How does a small helical protein hold on to a surface where greasy side chains lie among acidic and polar ones? It has to cover the first kind without cutting the second off from water or a bonding partner. That is the problem posed by a mostly helical site on a HEAT repeat domain-containing protein from Cyanophyceae.

Target sequence: MDKSIKVDSVVGGVLSTGEVGRDIVVNNLAAEEKTTLKEAAAEIKELLDRLSSTYPTTTVEEKANVAAKAIEEIKKKPDSKAKVFKALKAGGKAALIKLTDHPVIDILVSMLESLLKDGK

Starting minibinder, 71 residues: DGIFIIKMKLIVGRNVLRKGEIRDAQAMVKAITKDVKALAGDKSPEMKKAVREHKKLQKKVKAAAKAAANQ

Backbone model:
Amino acid sequence: MDKSIKVDSVVGGVLSTGEVGRDIVVNNLAAEEKTTLKEAAAEIKELLDRLSSTYPTTTVEEKANVAAKAIEEIKKKPDSKAKVFKALKAGGKAALIKLTDHPVIDILVSMLESLLKDGK
Amino acid sequence: DGIFIIKMKLIVGRNVLRKGEIRDAQAMVKAITKDVKALAGDKSPEMKKAVREHKKLQKKVKAAAKAAANQ
């Protein structure tokens, strides 16, 4: 019972050091999430520009088709998929929409959010 | 795959209906009907759910279109 309780307290000091390191990790994750958001937006913008140069995007059905094609391509690239979903989990959808600045982006983000919700 | 496309179009249909874009919602319901008919042989639980969600959306769009016509 009294074995190692004080030693656990000394180890607890190390855990307190770990808690400080956790605060630093949280800050790094926030900074990493901003970088991931910018990278995700750039990849999505390039993808949507390419698809919209090949496929029409005048009607809502045409935009939905392009957005679905974009999702299929994103799914083929695990790193891209992880960046996009990480950005959405961090609440970065408004920033993603603004940074991408494409007529299809609202529809694409709506699809991605629904997939994220269902995939859990 | 075809069920995936139906699910994506359902998301769009619900979104444009929520925004009050009734003509776009009608277009999406019509497109989904075609996709559902093309996959009529698919008996998976995912397809059955998609069909149910399509019927729900169709009813809501019909009601919204009727309300708009009475304006």

All structures and binding effects described here are computed predictions, not measurements. Each step mutates the baseline, meaning the best design so far, and is compared with it.

Problem. What does tyrosine in place of Asn15, on the binder's first helix, do?

Solution. The modelled interaction gets much stronger, and this variant becomes the baseline. Asparagine offers only a hydrogen bond to target Ser110. Tyrosine hydrogen-bonds to target Asp106 and lies against Asp106, Ile107 and Ser110, so a ring tipped with a hydroxyl seems to suit this mixed patch. Elsewhere, binder Lys19 gains a salt bridge to Asp106, while binder Phe4 leaves target Leu115.

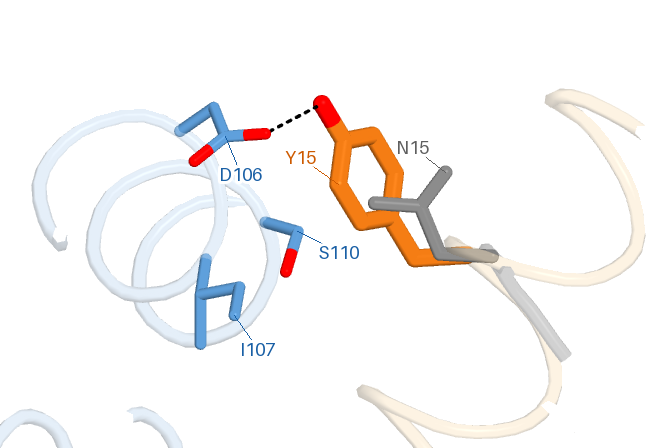
Tyrosine (orange) in place of Asn15 (gray), with target Asp106, Ile107 and Ser110 in blue. These views use one predicted model apiece and draw its polar contacts as dashes; the text follows the consensus of the predictions, so the two can differ.

Problem. How does arginine fare in place of Tyr15?

Solution. It gives a poorer predicted binder, so tyrosine stays. Arginine touches and hydrogen-bonds to target Ser110, but gives up Asp106 and Ile107 and brings its positive charge near target Lys93. Lost packing and repulsion may both contribute.

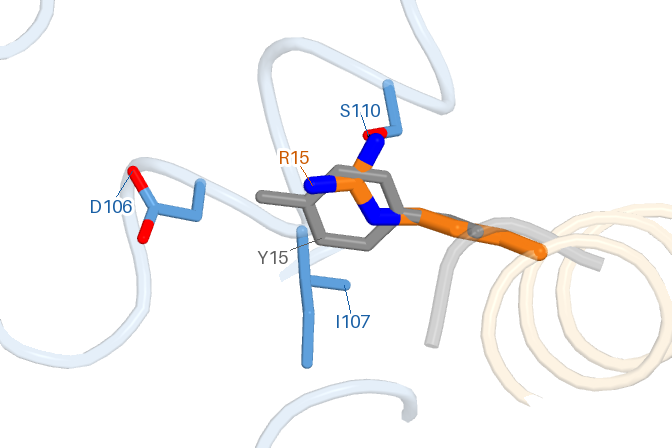
Arginine in place of Tyr15, with target Asp106, Ile107 and Ser110.

Problem. What follows from methionine in place of Phe4, early in the first helix?

Solution. The mutation is computed to be highly unfavorable and is dropped. Phenylalanine rests against target Glu72, whereas methionine finds no lasting partner. A rigid ring may hold a contact that a flexible chain cannot.

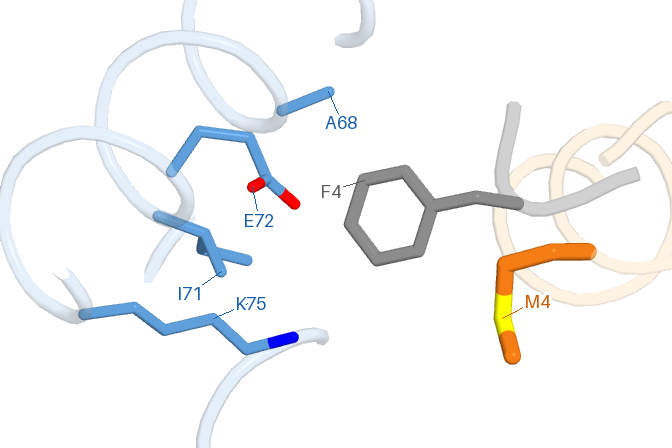
Methionine in place of Phe4, with target Ala68, Ile71, Glu72 and Lys75.

Problem. On the same helix, what is the effect of valine in place of Ile11?

Solution. Predicted binding is essentially unchanged, and the baseline keeps isoleucine. The shorter valine still meets target Ser110 and Ser114 but misses Met111. Binder Lys9 also loses its salt bridge to target Glu61, and binder Tyr15 its contact with Ile107. The contacts do not explain why these losses cost so little.

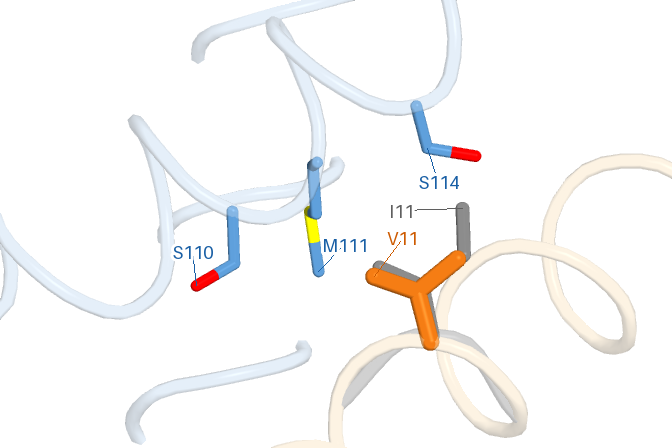
Valine in place of Ile11, with target Ser110, Met111 and Ser114.

Problem. What happens with isoleucine in place of Met28, on the binder's second helix?

Solution. This is a better predicted binder, and it becomes the baseline. Both side chains lie against target Val60 and Glu61, so no new partner accounts for the gain. Perhaps the stiffer, branched isoleucine fits more snugly or gives up less freedom on binding.

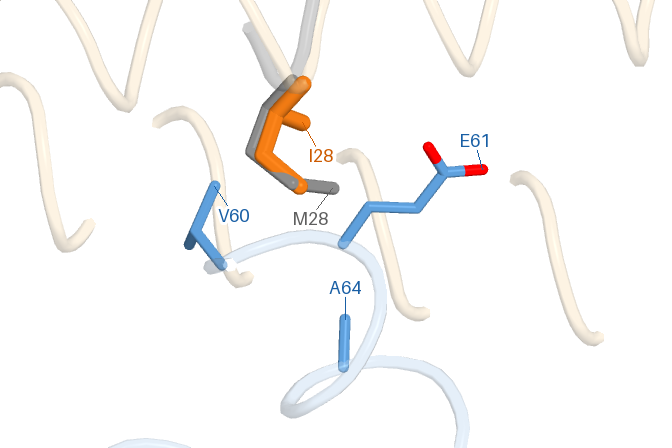
Isoleucine in place of Met28, with target Val60, Glu61 and Ala64.

Problem. How does the design respond to serine in place of Lys9, on the first helix?

Solution. The modelled interaction gets far weaker, and lysine is retained. Lysine forms a salt bridge with target Glu61; with serine, the binder cannot be placed reliably. Serine is probably too short to reach that carboxylate.

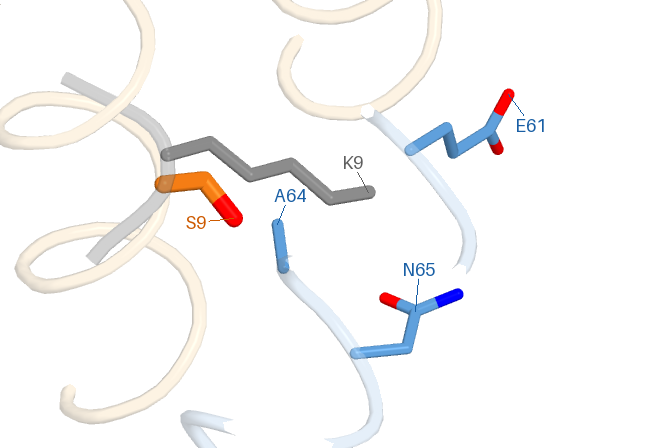
Serine in place of Lys9, with target Glu61, Ala64 and Asn65.

Problem. What comes of arginine in place of Lys34, on the second helix?

Solution. The mutation is computed to be neutral, so the baseline stands. Lysine has no consistent contact, while arginine forms a salt bridge with target Glu61. Such a pair may gain little more than it pays to shed water.

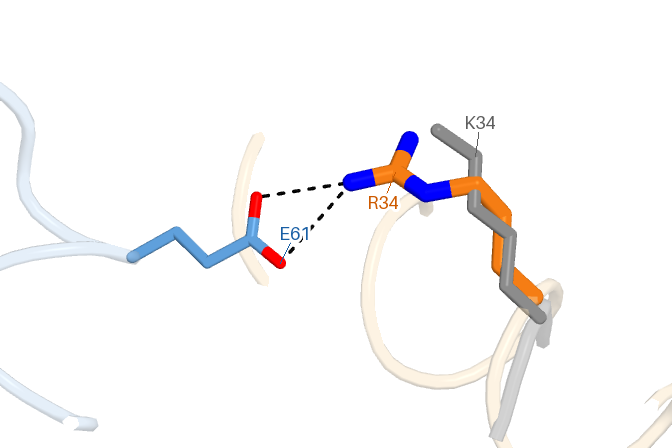
Arginine in place of Lys34, with target Glu61.

Problem. What is the joint effect of leucine in place of Ile11, leucine in place of Asp24 and valine in place of Ala27?

Solution. The result is a much poorer predicted binder, and none is kept. In the baseline, Ile11 meets target Met111 and Ser114, while on the second helix Asp24 rests on target Val60 and Ala27 only grazes it. The variant has no dependable binding geometry, and the blame cannot be divided.

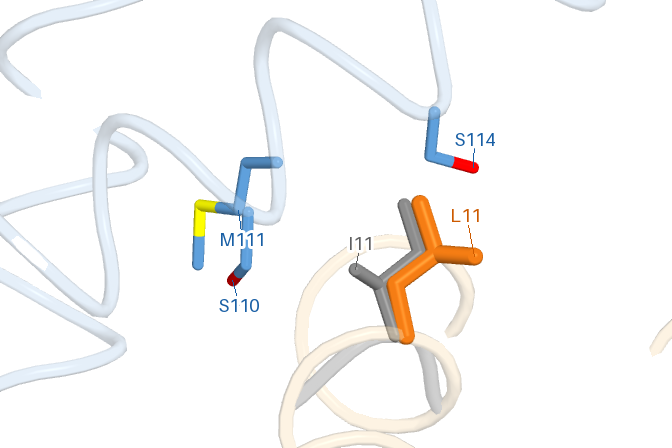
Leucine in place of Ile11, overlaid on the baseline pose, with target Ser110, Met111 and Ser114.

Problem. What about asparagine in place of Tyr15, arginine in place of Lys19 and methionine in place of Asp24?

Solution. Together they are computed to be strongly unfavorable and are discarded. The old residues supply the tyrosine's contacts with target Asp106, Ile107 and Ser110, a salt bridge to Asp106 and packing on Val60. The new complex is too uncertain to read. Losing tyrosine plausibly contributes, given the first step.

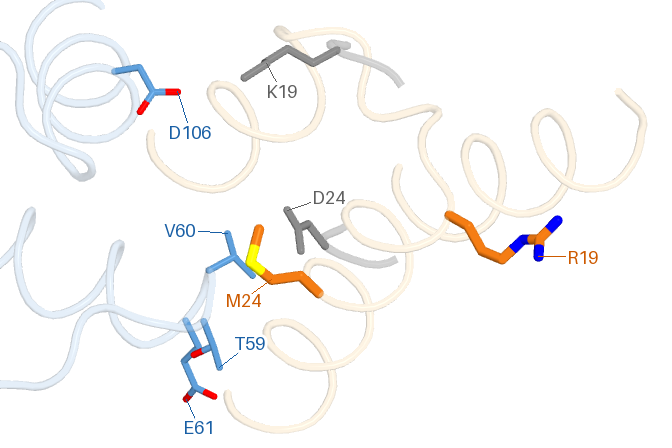
Methionine in place of Asp24 and arginine in place of Lys19, overlaid on the baseline pose, with target Thr59, Val60, Glu61 and Asp106.

Problem. How do glutamate in place of Phe4, arginine in place of Tyr15 and methionine in place of Ile28 fare together?

Solution. The modelled interaction gets much weaker, leaving the baseline as it is. Glutamate loses the contacts that Phe4 here makes with target Ala68, Ile71 and Glu72. Arginine bonds to target Asp106 and Ser110, but loses Ile107 and sits near Lys93. Methionine keeps target Val60 and Glu61, and binder Met8 gains Ile71. The new contacts apparently cannot make up for what is removed.

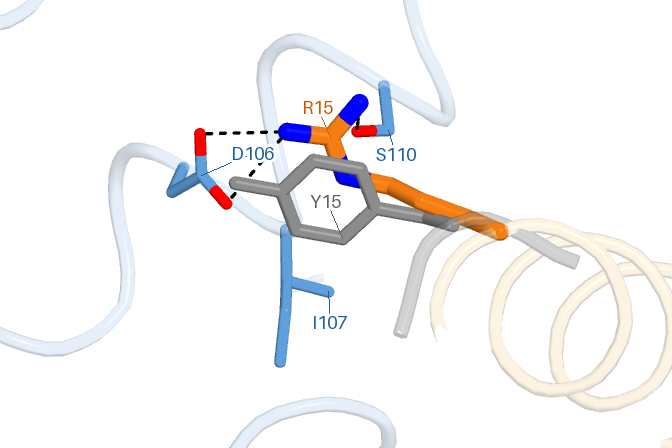
Arginine in place of Tyr15, with target Asp106, Ile107 and Ser110.

Problem. What does tryptophan do in place of Ile28?

Solution. It makes a far poorer predicted binder, so isoleucine stays. Packing against target Val60 and Glu61 gives way to an uncertain arrangement of the two proteins. The indole may be too bulky for this spot.

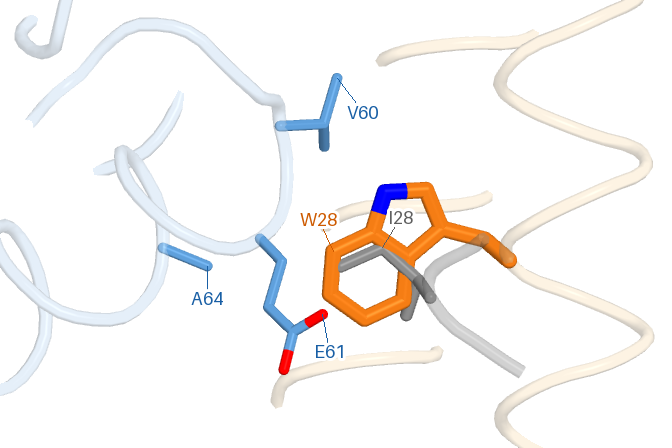
Tryptophan in place of Ile28, with target Val60, Glu61 and Ala64.

Problem. What is the effect of valine in place of Asp24?

Solution. This mutation is computed to be very unfavorable and is not kept. Aspartate touches target Val60, which might seem to invite a nonpolar partner, yet with valine no convincing complex emerges. That contact does not explain the loss; aspartate may support the binder's own structure.

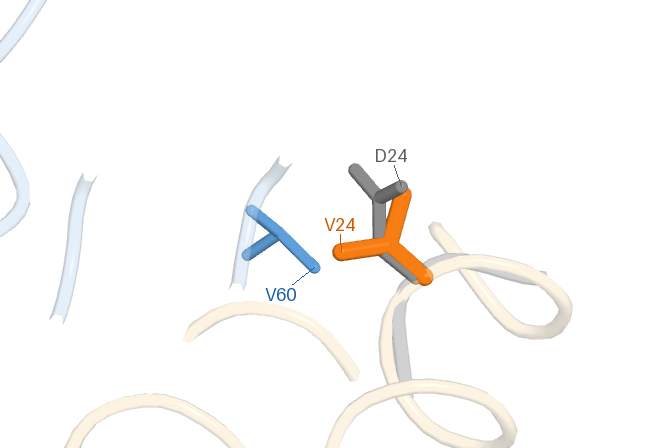
Valine in place of Asp24, overlaid on the baseline pose, with target Val60.

Problem. What results from tyrosine in place of Phe4, isoleucine in place of Met8 and isoleucine in place of Asp24?

Solution. A much weaker modelled interaction results, and the baseline holds. Beforehand, Phe4 covers target Ala68, Ile71 and Glu72, Met8 reaches from the first helix to Ala68, Met111 and Leu115, and Asp24 meets Val60. Afterwards the binder's position is unresolved. Losing aspartate could be enough, but this step does not isolate it.

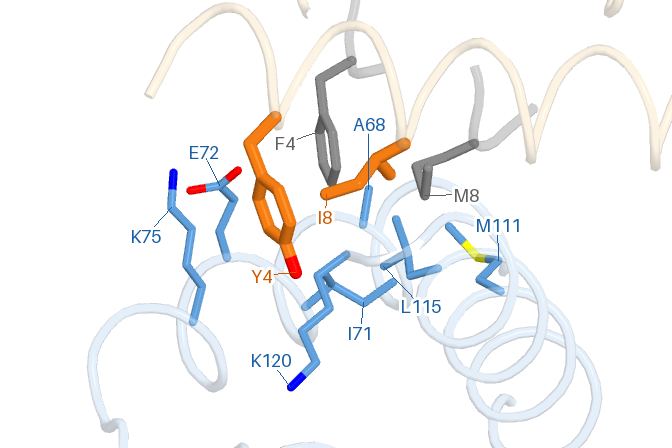
Isoleucine in place of Met8 and tyrosine in place of Phe4, with target residues including Ala68, Ile71, Glu72, Met111 and Leu115.

Problem. On the second helix, what do glutamate in place of Asp24, methionine in place of Ala27 and valine in place of Ile28 do?

Solution. They yield a far poorer predicted binder and are set aside. Glutamate still touches target Val60, and methionine, like alanine, only brushes it. Valine keeps Val60 but loses Glu61, and binder Val12 parts from target Ile107. Thinner packing may contribute, though no one mutation can be singled out.

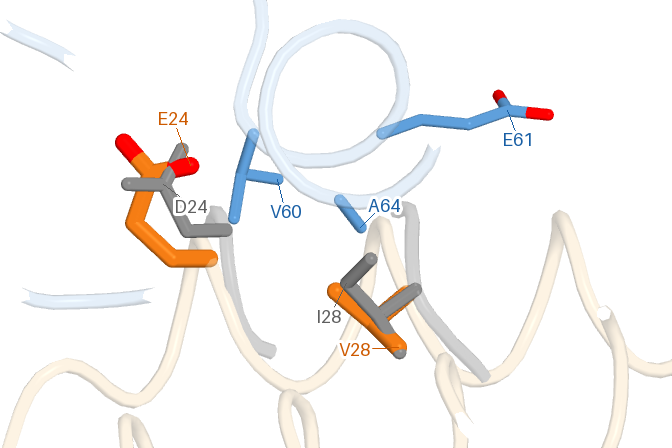
Valine in place of Ile28 and glutamate in place of Asp24, with target Val60, Glu61 and Ala64.

Problem. What happens with methionine in place of Ile5, tyrosine in place of Lys9 and arginine in place of Lys34?

Solution. The combination is computed to be favorable, and all three enter the baseline. On the first helix, Ile5 only skims target Asn65 and Ala68, whereas methionine settles on Ala68. Tyrosine trades the lysine's salt bridge for hydrogen bonds to target Glu61 and Asn65 and packing against Glu61 and Ala64, while Arg34 supplies a salt bridge to Glu61. Meanwhile binder Phe4 loses target Ala68 and Ile71, and binder Met8 loses Leu115. Arginine alone is neutral, so the gain presumably needs at least one of the other mutations.

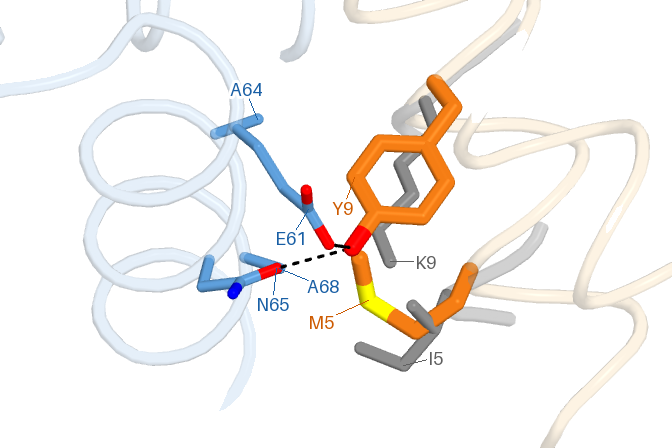
Tyrosine in place of Lys9 and methionine in place of Ile5, with target Glu61, Ala64, Asn65 and Ala68.

Problem. How does threonine fare in place of Ala31, on the second helix?

Solution. The modelled interaction stays about the same, and alanine remains. Both residues touch target Glu61, and threonine adds a hydrogen bond. With binder Tyr9 and Arg34 already engaging that glutamate, another donor may have little to offer.

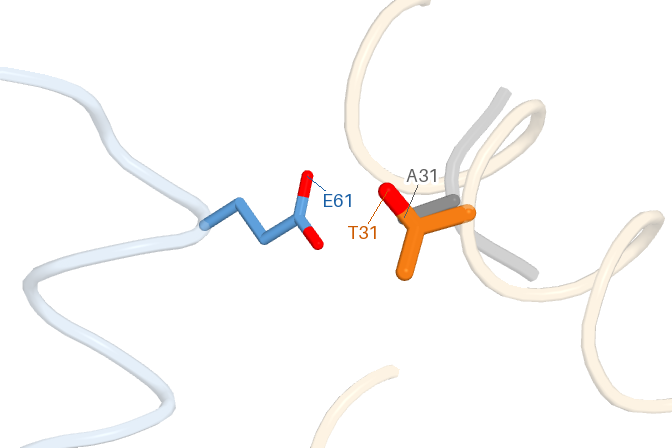
Threonine in place of Ala31, with target Glu61.

Problem. What follows from tyrosine in place of Ile28?

Solution. The variant is a much poorer predicted binder and is dropped. Isoleucine sits against target Val60, but with tyrosine the binder finds no well-defined placement. As with tryptophan, a large ring probably fits badly.

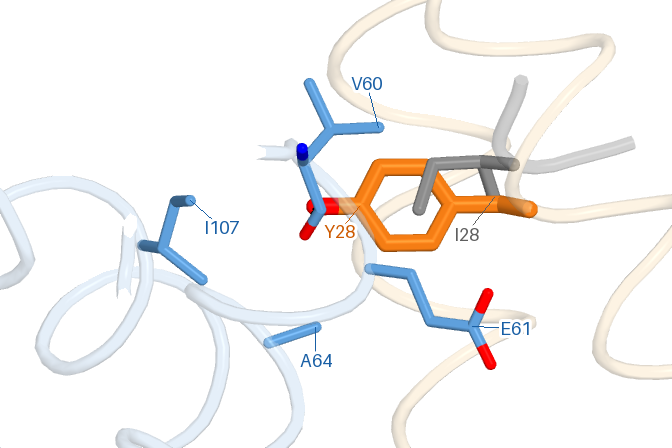
Tyrosine in place of Ile28, with target Val60, Glu61, Ala64 and Ile107.

Problem. What is the combined effect of valine in place of Ile11, phenylalanine in place of Ile28 and lysine in place of Ala31?

Solution. The modelled interaction gets weaker, so the baseline stands. Valine keeps target Ser110 and Met111 but loses Ser114. Phenylalanine extends from Val60 to Glu61 and Ala64, and lysine adds a salt bridge to Glu61. Binder Phe4 and Met8 regain target Ile71 and Leu115, respectively. However, binder Tyr9 no longer packs against Glu61, Val12 leaves Ile107, and Tyr15 loses its hydrogen bond to Asp106. Added bulk on the second helix may shift the first, although the mutations are not separated here.

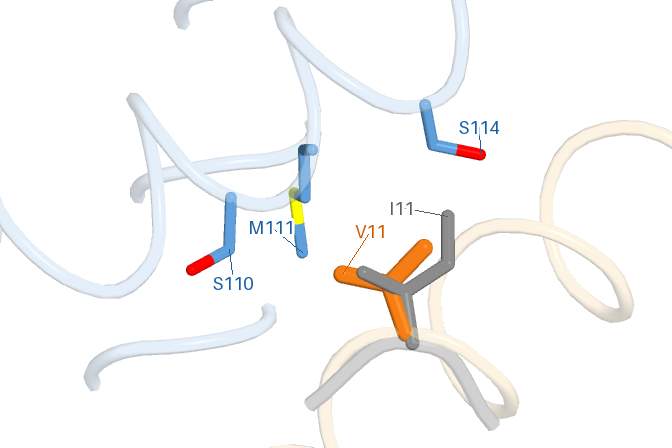
Valine in place of Ile11, with target Ser110, Met111 and Ser114.

The best design overall has methionine in place of Ile5, tyrosine in place of both Lys9 and Asn15, isoleucine in place of Met28 and arginine in place of Lys34. It is a far better predicted binder than the start, with a confidently modelled interface, although binder Lys7 lies near the like charge of target Lys120.

Final sequence: DGIFMIKMYLIVGRYVLRKGEIRDAQAIVKAITRDVKALAGDKSPEMKKAVREHKKLQKKVKAAAKAAANQ

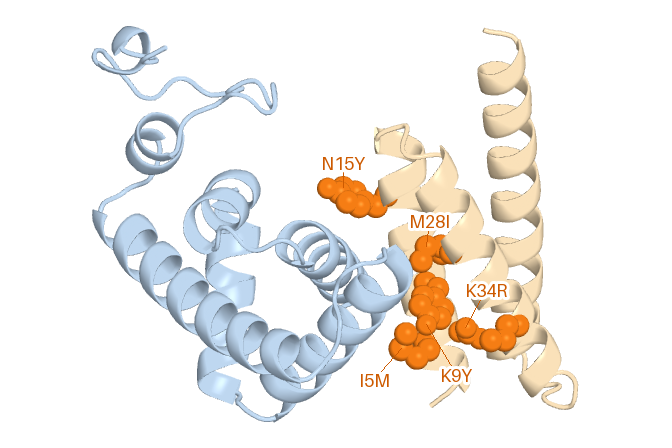
The final complex, with the target pale blue, the binder pale orange and side chains that differ from the start as orange spheres.

On the binder's first helix, the predictions favor side chains that pack and hydrogen-bond at once. The clearest is Tyr15, against target Asp106, Ile107 and Ser110, with Lys19 pairing with Asp106 alongside. Position 9 appears to need enough length to engage target Glu61, and does best as tyrosine in company with Met5 and Arg34. Nonpolar Met8, Ile11 and Val12 cover the target's Ile107 and Met111 patch, with valine tolerated at 11. Phenylalanine is preferred to methionine at 4, though it has no steady contact in the final complex.

On the second helix, the predictions favor Asp24 and a compact, branched Ile28 against target Val60, with alanine or threonine at 31. They argue against arginine at 15, serine at 9, valine at 24 and tryptophan or tyrosine at 28, and every combination that replaces Asp24 also fares badly. An extra polar bond to an already partnered Glu61 brings no predicted gain by itself.